Target, the gammaproteobacterial FAD assembly factor SdhE: MRELDIILQRFLDRRYHQLAETDQLRFAELLDQADQDIMAWLLGTSQPGDPISLKLIDEIRSTSGEV

Starting design, an 80-residue minibinder: MSEELVRAFNRFVYEYVRTEASRFSSVEAFMRALDVAVRSFLREREREGVDLREKYERGFEGILILARRQAAREIKRANS

Here is the predicted structure of the unmutated complex.
């Protein structure tokens, strides 16, 4: 999914390297999910069940900049 | 740092996936080739006494995970 790739690339460039180890490891787990599930979380139409994933989605969303 | 290096590394990996992934028949073969390429990329930029891969390992892991997903999609699509 091109839109997701752009969002994740921007996050990787701007924020990922500054995150704590637990957040970086959770990114790997997040990417095990289907693209449409990840996009639903980023758009706010669905939420992951655990707090670390919620924090990570917020971090990714904050670097994407609302279009 | 490290923001310039991170962006350059990420750009290198992204371009490598875009240009090379379809040349491989398996994600595992692609990832082995990518590993060689990224080691070479970092080696040219290491200062004396600093192994950039080891020192910044977690900071570089994110784009490699994304690259694996992108390559897997391209290879799977080519085989279907």
């Amino acid at each position: 999914m091109r839109e997701l790739d752009i969002i994740l690339q921007r996050f990787l460039d701007r924020r990922y390297h500054q995150l704590a180890e637990t957040d970086q490891l959770r990114f790997a787990e997040l990417l095990d999910q289907a693209d449409q599930d990840i996009m639903a979380w980023l758009l706010g139409t669905s939420q992951p069940g655990d707090p670390i994933s919620l924090k990570l989605i917020d971090e990714i969303r904050s670097t994407s900049g609302e279009v | 740092m490290s923001e310039e290096l991170v962006r350059a590394f990420n750009r290198f990996v992204y371009e490598y996936v875009r240009t090379e992934a379809s040349r491989f028949s398996s994600v595992e073969a692609f990832m082995r080739a990518l590993d060689v390429a990224v080691r070479s990329f970092l080696r040219e930029r290491e200062r004396e006494g600093v192994d950039l891969r080891e020192k910044y390992e977690r900071g570089f892991e994110g784009i490699l995970i994304l690259a694996r997903r992108q390559a897997a999609r391209e290879i799977k699509r080519a085989n279907s």

The site on SdhE is mostly helical, with a nonpolar patch (Leu8, Leu12, Tyr16, Phe27, Ala28, Leu31) bordered by polar residues such as Asp5, Gln9, Asp13 and Asp35. The binder meets it with helices 1 and 3. All structures and outcomes here come from computation, not experiment. Substitutions are always in the binder, and the residues they contact are the target's.

Problem. Glutamate 61, in helix 3, grazes Tyr16. Is glutamate 61 to alanine a predicted upgrade over the starting design for binding?

Solution. Yes, it's an upgrade, and this mutant becomes the current lead. Ala61 also just grazes Tyr16, and binder Arg7 loses contact with Asp13, so the contacts don't explain the gain.

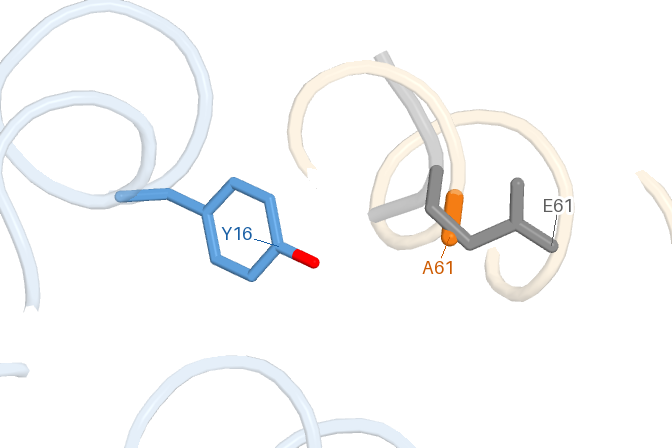
Glutamate 61 to alanine beside target Tyr16, with the old side chain gray, the new one orange and the target blue. Dashes in these pictures mark polar contacts in a single prediction; only those that persist from model to model count as bonds in the text.

Problem. Gly62 hydrogen-bonds through its backbone to Tyr16, while Arg69 lies against Leu31, bonds to its backbone and salt-bridges Asp35. Is predicted binding lost with glycine 62 to phenylalanine plus arginine 69 to glutamate?

Solution. Yes, it declines sharply, and no reliable pose emerges. Crowding at 62 or repulsion from Asp35 could be responsible.

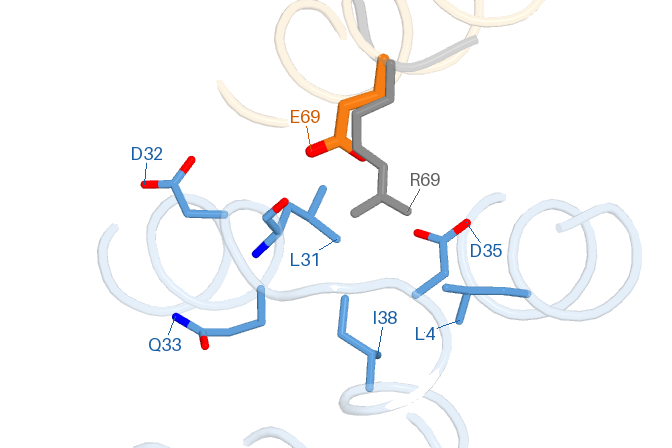
Arginine 69 to glutamate, laid onto the earlier pose, near target Leu31, Asp32 and Asp35.

Problem. Can glycine 62 to leucine alone, at that backbone contact with Tyr16, be regarded as beneficial for modelled engagement?

Solution. No, it is highly detrimental. The binder cannot be placed with confidence, which suggests there is no room for this side chain.

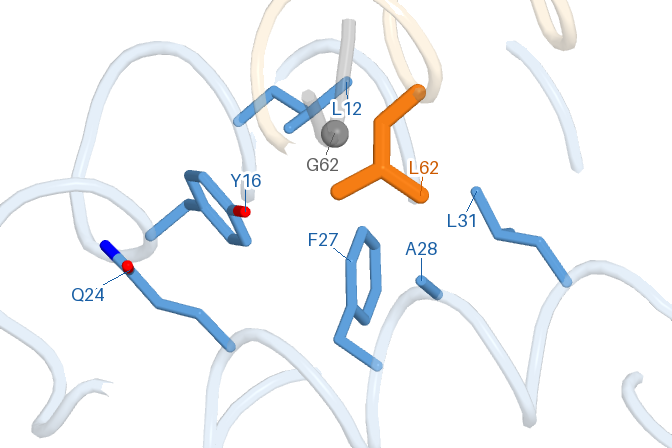
Glycine 62 to leucine among target Leu12, Tyr16, Phe27 and Leu31.

Problem. Consider glycine 62 to isoleucine, again beside Tyr16. Is this mutant predicted to bind more strongly or more weakly than the current lead?

Solution. Far more weakly, with no dependable pose. Glycine probably lets helix 3 approach more closely than a bulky residue allows.

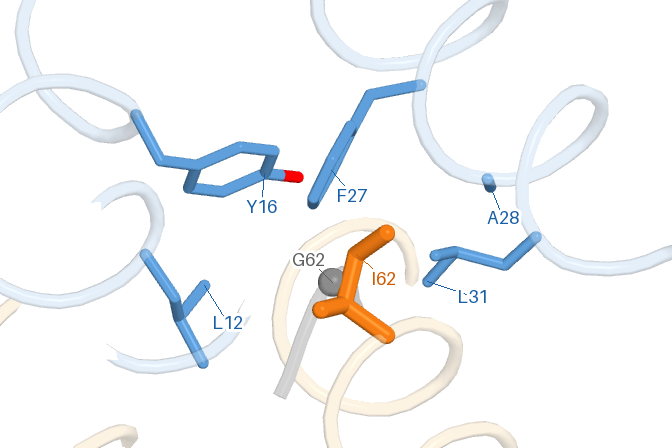
Glycine 62 to isoleucine among target Leu12, Tyr16, Phe27 and Leu31.

Problem. In helix 1, Tyr14 rests against Gln9. True or false: tyrosine 14 to glutamine would cost some predicted binding.

Solution. False; it gains, and becomes the current lead. Gln14 keeps that contact and hydrogen-bonds to Gln9 and Asp13, which likely suits this polar edge better than a ring does. Helix 1 also gains contacts with Tyr16 and His17, although binder Arg58 loses a salt bridge to Glu21.

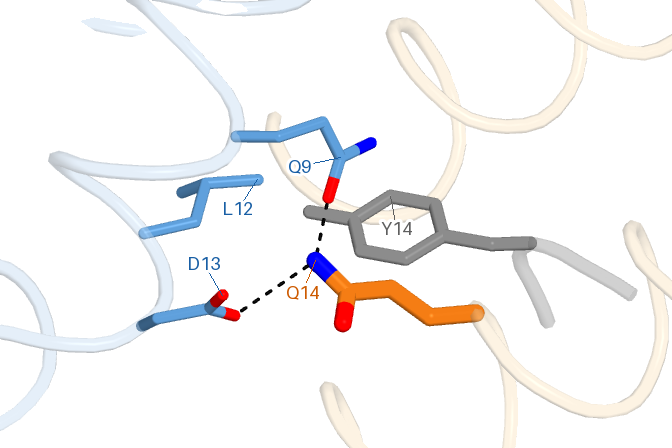
Tyrosine 14 to glutamine with target Gln9, Leu12 and Asp13.

Problem. The backbone of Gly59 hydrogen-bonds to Tyr16. How does glycine 59 to leucine rate for predicted binding?

Solution. Very harmful, most likely. Leu59 keeps the bond and reaches Glu21, but binder Asn10 loses its hydrogen bond to Asp13. The added bulk may disturb how the helices sit.

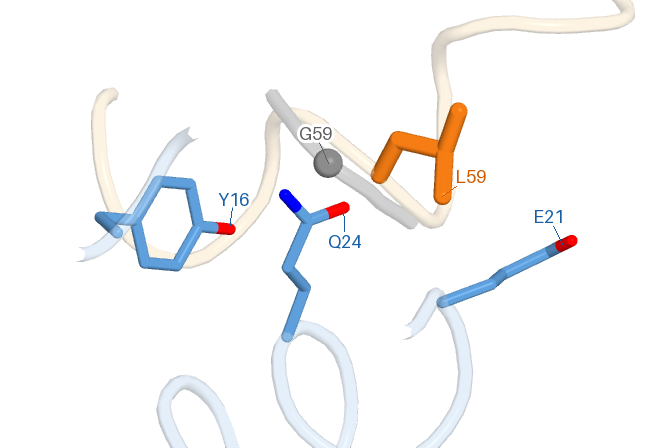
Glycine 59 to leucine near target Tyr16, Glu21 and Gln24.

Problem. Asn10 hydrogen-bonds to Asp13, and Gly62 now skims Tyr16, Phe27, Ala28 and Leu31. Is asparagine 10 to tyrosine plus glycine 62 to aspartate an upgrade in computed binding?

Solution. No, it's a steep downgrade, without a trustworthy pose. Burying a charge in the nonpolar patch is a plausible cause, though Tyr10 may contribute.

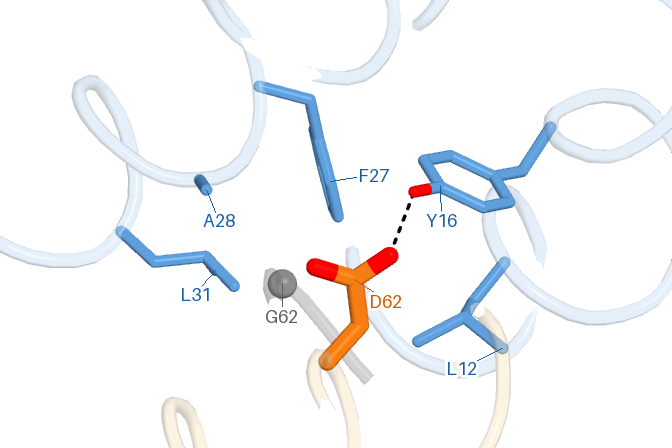
Glycine 62 to aspartate among target Tyr16, Phe27, Ala28 and Leu31.

Problem. Arg73 touches Arg2 and Asp5, forming a salt bridge with the latter. Is modelled binding lost with arginine 73 to lysine?

Solution. Yes, it declines greatly. Lys73 pairs with both Asp5 and Asp35 but leaves Arg2, and binder Asn10 loses its bond to Asp13. Charge alone seems insufficient; arginine's reach and broad tip may matter.

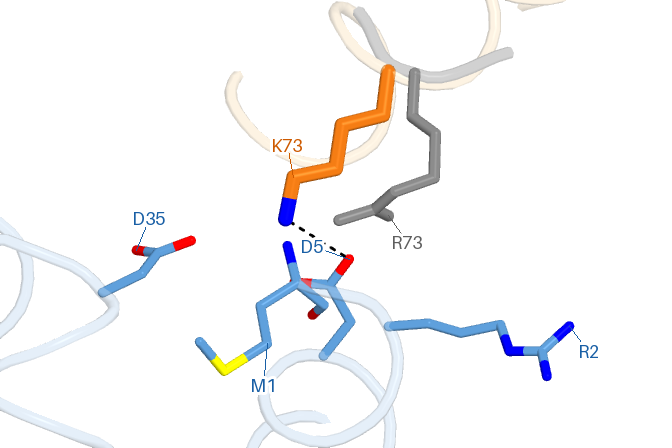
Arginine 73 to lysine with target Met1, Arg2, Asp5 and Asp35.

Problem. Tyr56 makes no lasting contact with the target. Can tyrosine 56 to arginine be expected to benefit engagement?

Solution. No, it is inconsequential, and the current lead stands. Arg56 only brushes Glu21, probably too peripherally to matter.

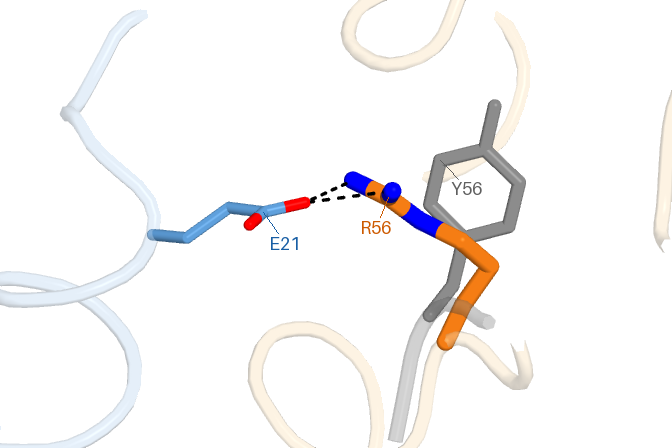
Tyrosine 56 to arginine near target Glu21.

Problem. Ala61 lightly touches Ala28, and Ile63 sits against Leu12 and Tyr16. With alanine 61 to serine and isoleucine 63 to leucine, is predicted binding stronger or weaker?

Solution. Much weaker. Leu63 keeps the same partners and Ser61 grazes Leu25 and Ala28, so the contacts offer no clear explanation.

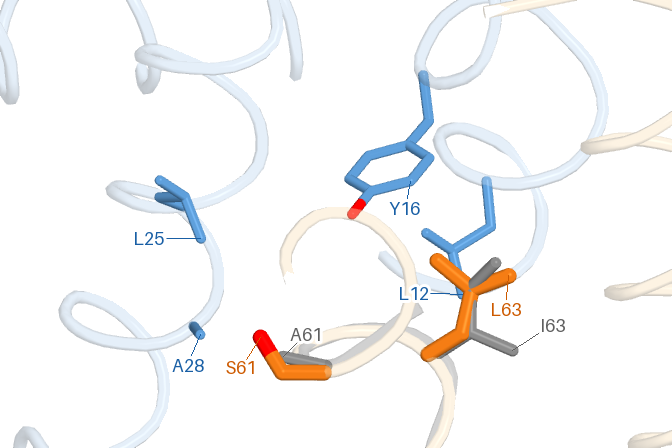
Isoleucine 63 to leucine and alanine 61 to serine, with target Leu12, Tyr16, Leu25 and Ala28.

Problem. Gln14 hydrogen-bonds to Gln9 and Asp13, while Ile65 covers Ala28 and Leu31. True or false: glutamine 14 to arginine with isoleucine 65 to alanine would cost computed binding.

Solution. False; it gains, and both substitutions join the current lead. Binder Arg14 touches Gln9 and salt-bridges Asp13, Ala65 keeps both neighbours, and binder Gly62 regains its bond to Tyr16. Charge pairing, a closer fit or both may help.

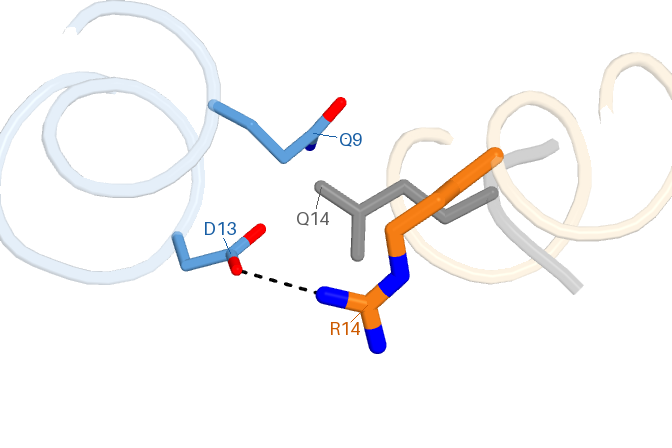
Glutamine 14 to arginine with target Gln9 and Asp13.

Problem. Ala65 contacts Ala28 and Leu31, and Leu66 contacts Leu8, Gln9, Leu12 and Leu31. How does alanine 65 to lysine plus leucine 66 to valine rate for predicted binding?

Solution. Beneficial, most likely, and this becomes the current lead. Lys65 keeps both contacts, bonds to the Ala28 backbone and salt-bridges Asp32, while Val66 nestles against Leu8, Leu12 and Phe27. Together they apparently outweigh losing the links from binder Gly62 to Tyr16 and binder Arg73 to Asp35.

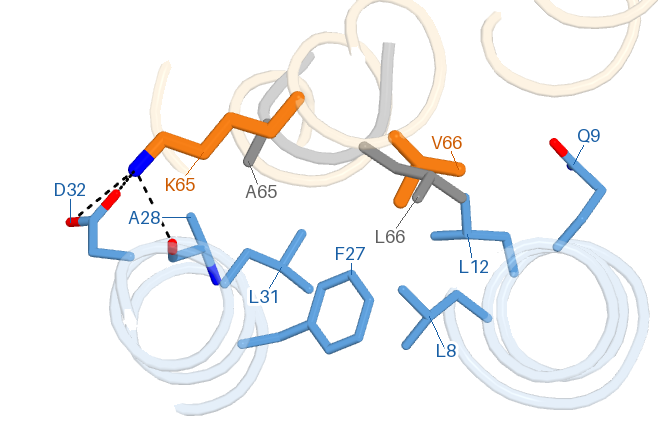
Leucine 66 to valine and alanine 65 to lysine, with target Leu8, Leu12, Phe27, Ala28 and Asp32.

Problem. Arg7 leans on His17. Is arginine 7 to leucine an upgrade in modelled binding?

Solution. No, it's a sideways move and is not kept. Leu7 also meets His17, suggesting that this contact needs no charge.

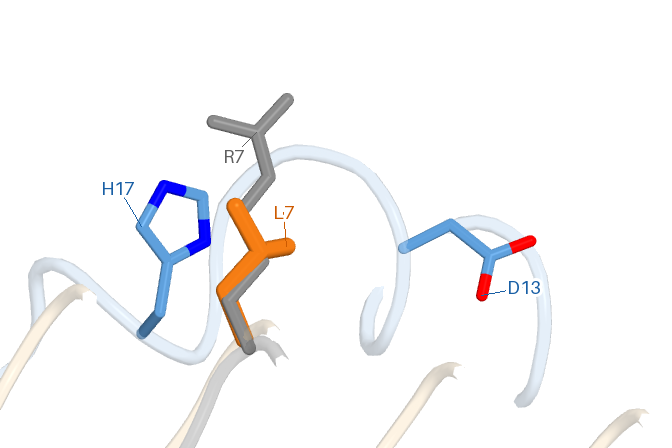
Arginine 7 to leucine near target Asp13 and His17.

Problem. Ile63 touches Tyr16, while Arg73 bonds to the Met1 backbone, touches Arg2 and salt-bridges Asp5. Is predicted binding lost with isoleucine 63 to glutamine plus arginine 73 to lysine?

Solution. Yes, it declines. The pose shifts: Gln63 bonds to Gln9, Lys73 pairs with Asp35, and helix 1 loses contacts with Tyr16 and His17. Either substitution could drive the movement.

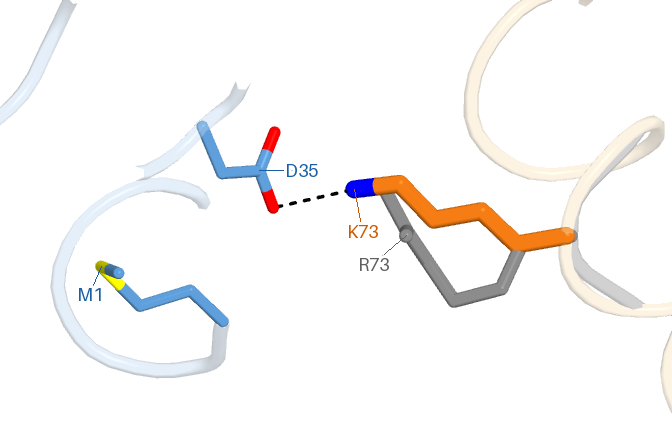
Arginine 73 to lysine near target Met1 and Asp35, with the old binder laid onto the new pose.

Problem. Can isoleucine 63 to alanine, at the same Tyr16 contact, be regarded as beneficial for computed engagement?

Solution. No, it is detrimental. Ala63 touches Leu12 instead, and binder Asn10 loses Gln9, Leu12 and Asp13. Isoleucine's shape may help keep both helices seated.

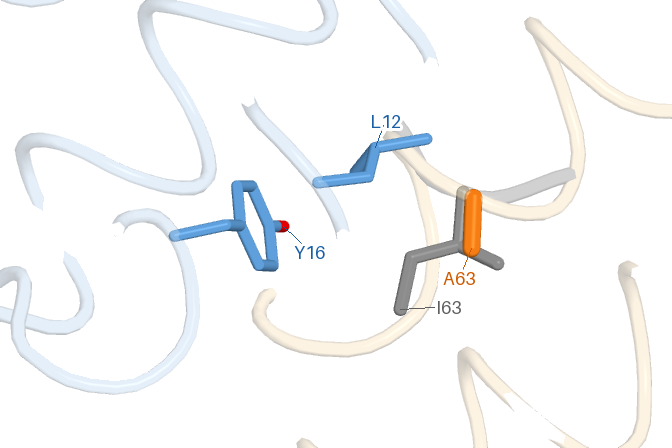
Isoleucine 63 to alanine with target Leu12 and Tyr16.

Problem. Glu3 touches His17, and Val66 meets Leu8, Leu12 and Phe27. Does glutamate 3 to threonine plus valine 66 to tyrosine give a stronger or weaker predicted binder?

Solution. Far weaker. Thr3 retains His17, while Tyr66 trades Phe27 for a hydrogen bond to Gln9, and binder Asn10 loses its own bond to Gln9. The ring may be too large, though its effect is not isolated.

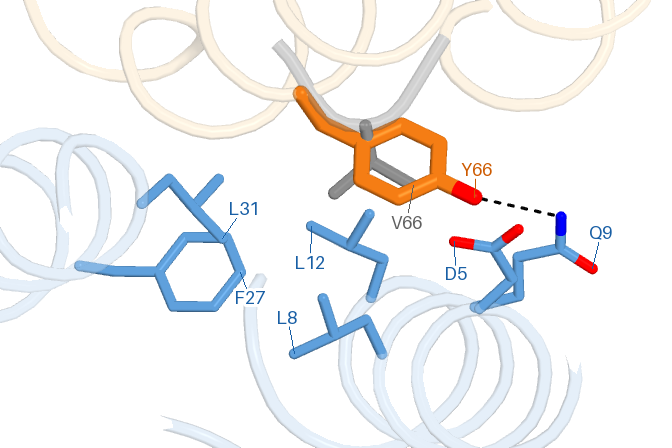
Valine 66 to tyrosine among target Leu8, Gln9, Leu12 and Phe27.

Problem. Asn10 hydrogen-bonds to Gln9 and Asp13 and touches Leu12. True or false: asparagine 10 to glutamine would cost some modelled binding.

Solution. False; it is retained, and the current lead stands. The longer amide makes the same contacts, which probably explains the tie, although binder Gln70 loses its bond to Gln9.

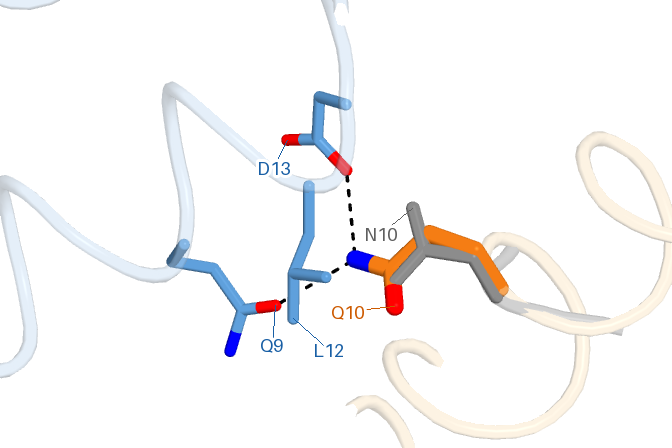
Asparagine 10 to glutamine with target Gln9, Leu12 and Asp13.

The best design overall, predicted to bind far better than the start, is: MSEELVRAFNRFVREYVRTEASRFSSVEAFMRALDVAVRSFLREREREGVDLREKYERGFAGILKVARRQAAREIKRANS

Its net substitutions are tyrosine 14 to arginine, glutamate 61 to alanine, isoleucine 65 to lysine and leucine 66 to valine.

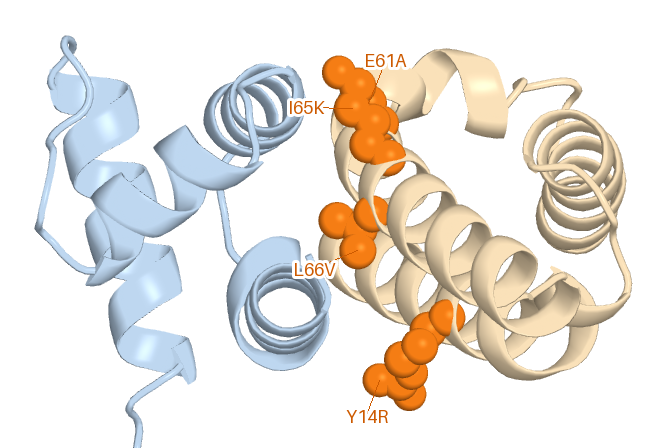
The final complex, with the target pale blue, the binder pale orange and the changed side chains as orange spheres.

What does SdhE want from a binder? The predictions favor a close-fitting helix 3, with glycine at 59 and 62, alanine at 61, isoleucine at 63 against target Tyr16, and valine at 66 against Leu8, Leu12 and Phe27. Around that centre, they favor an amide at 10 for Gln9 and Asp13, and positive side chains facing the target's acids: Arg14 to Asp13, Lys65 to Asp32, Arg69 to Asp5 and Asp35, and Arg73 to Asp5. Support for the final residues at 14, 65, 66 and 69 comes only from paired substitutions, while binder positions 7 and 56 appear tolerant. The predictions disfavor bulk at 59 or 62, shrinking Ile63, lysine in place of Arg73 and, less certainly, a large ring at 66 or an acid at 62 or 69.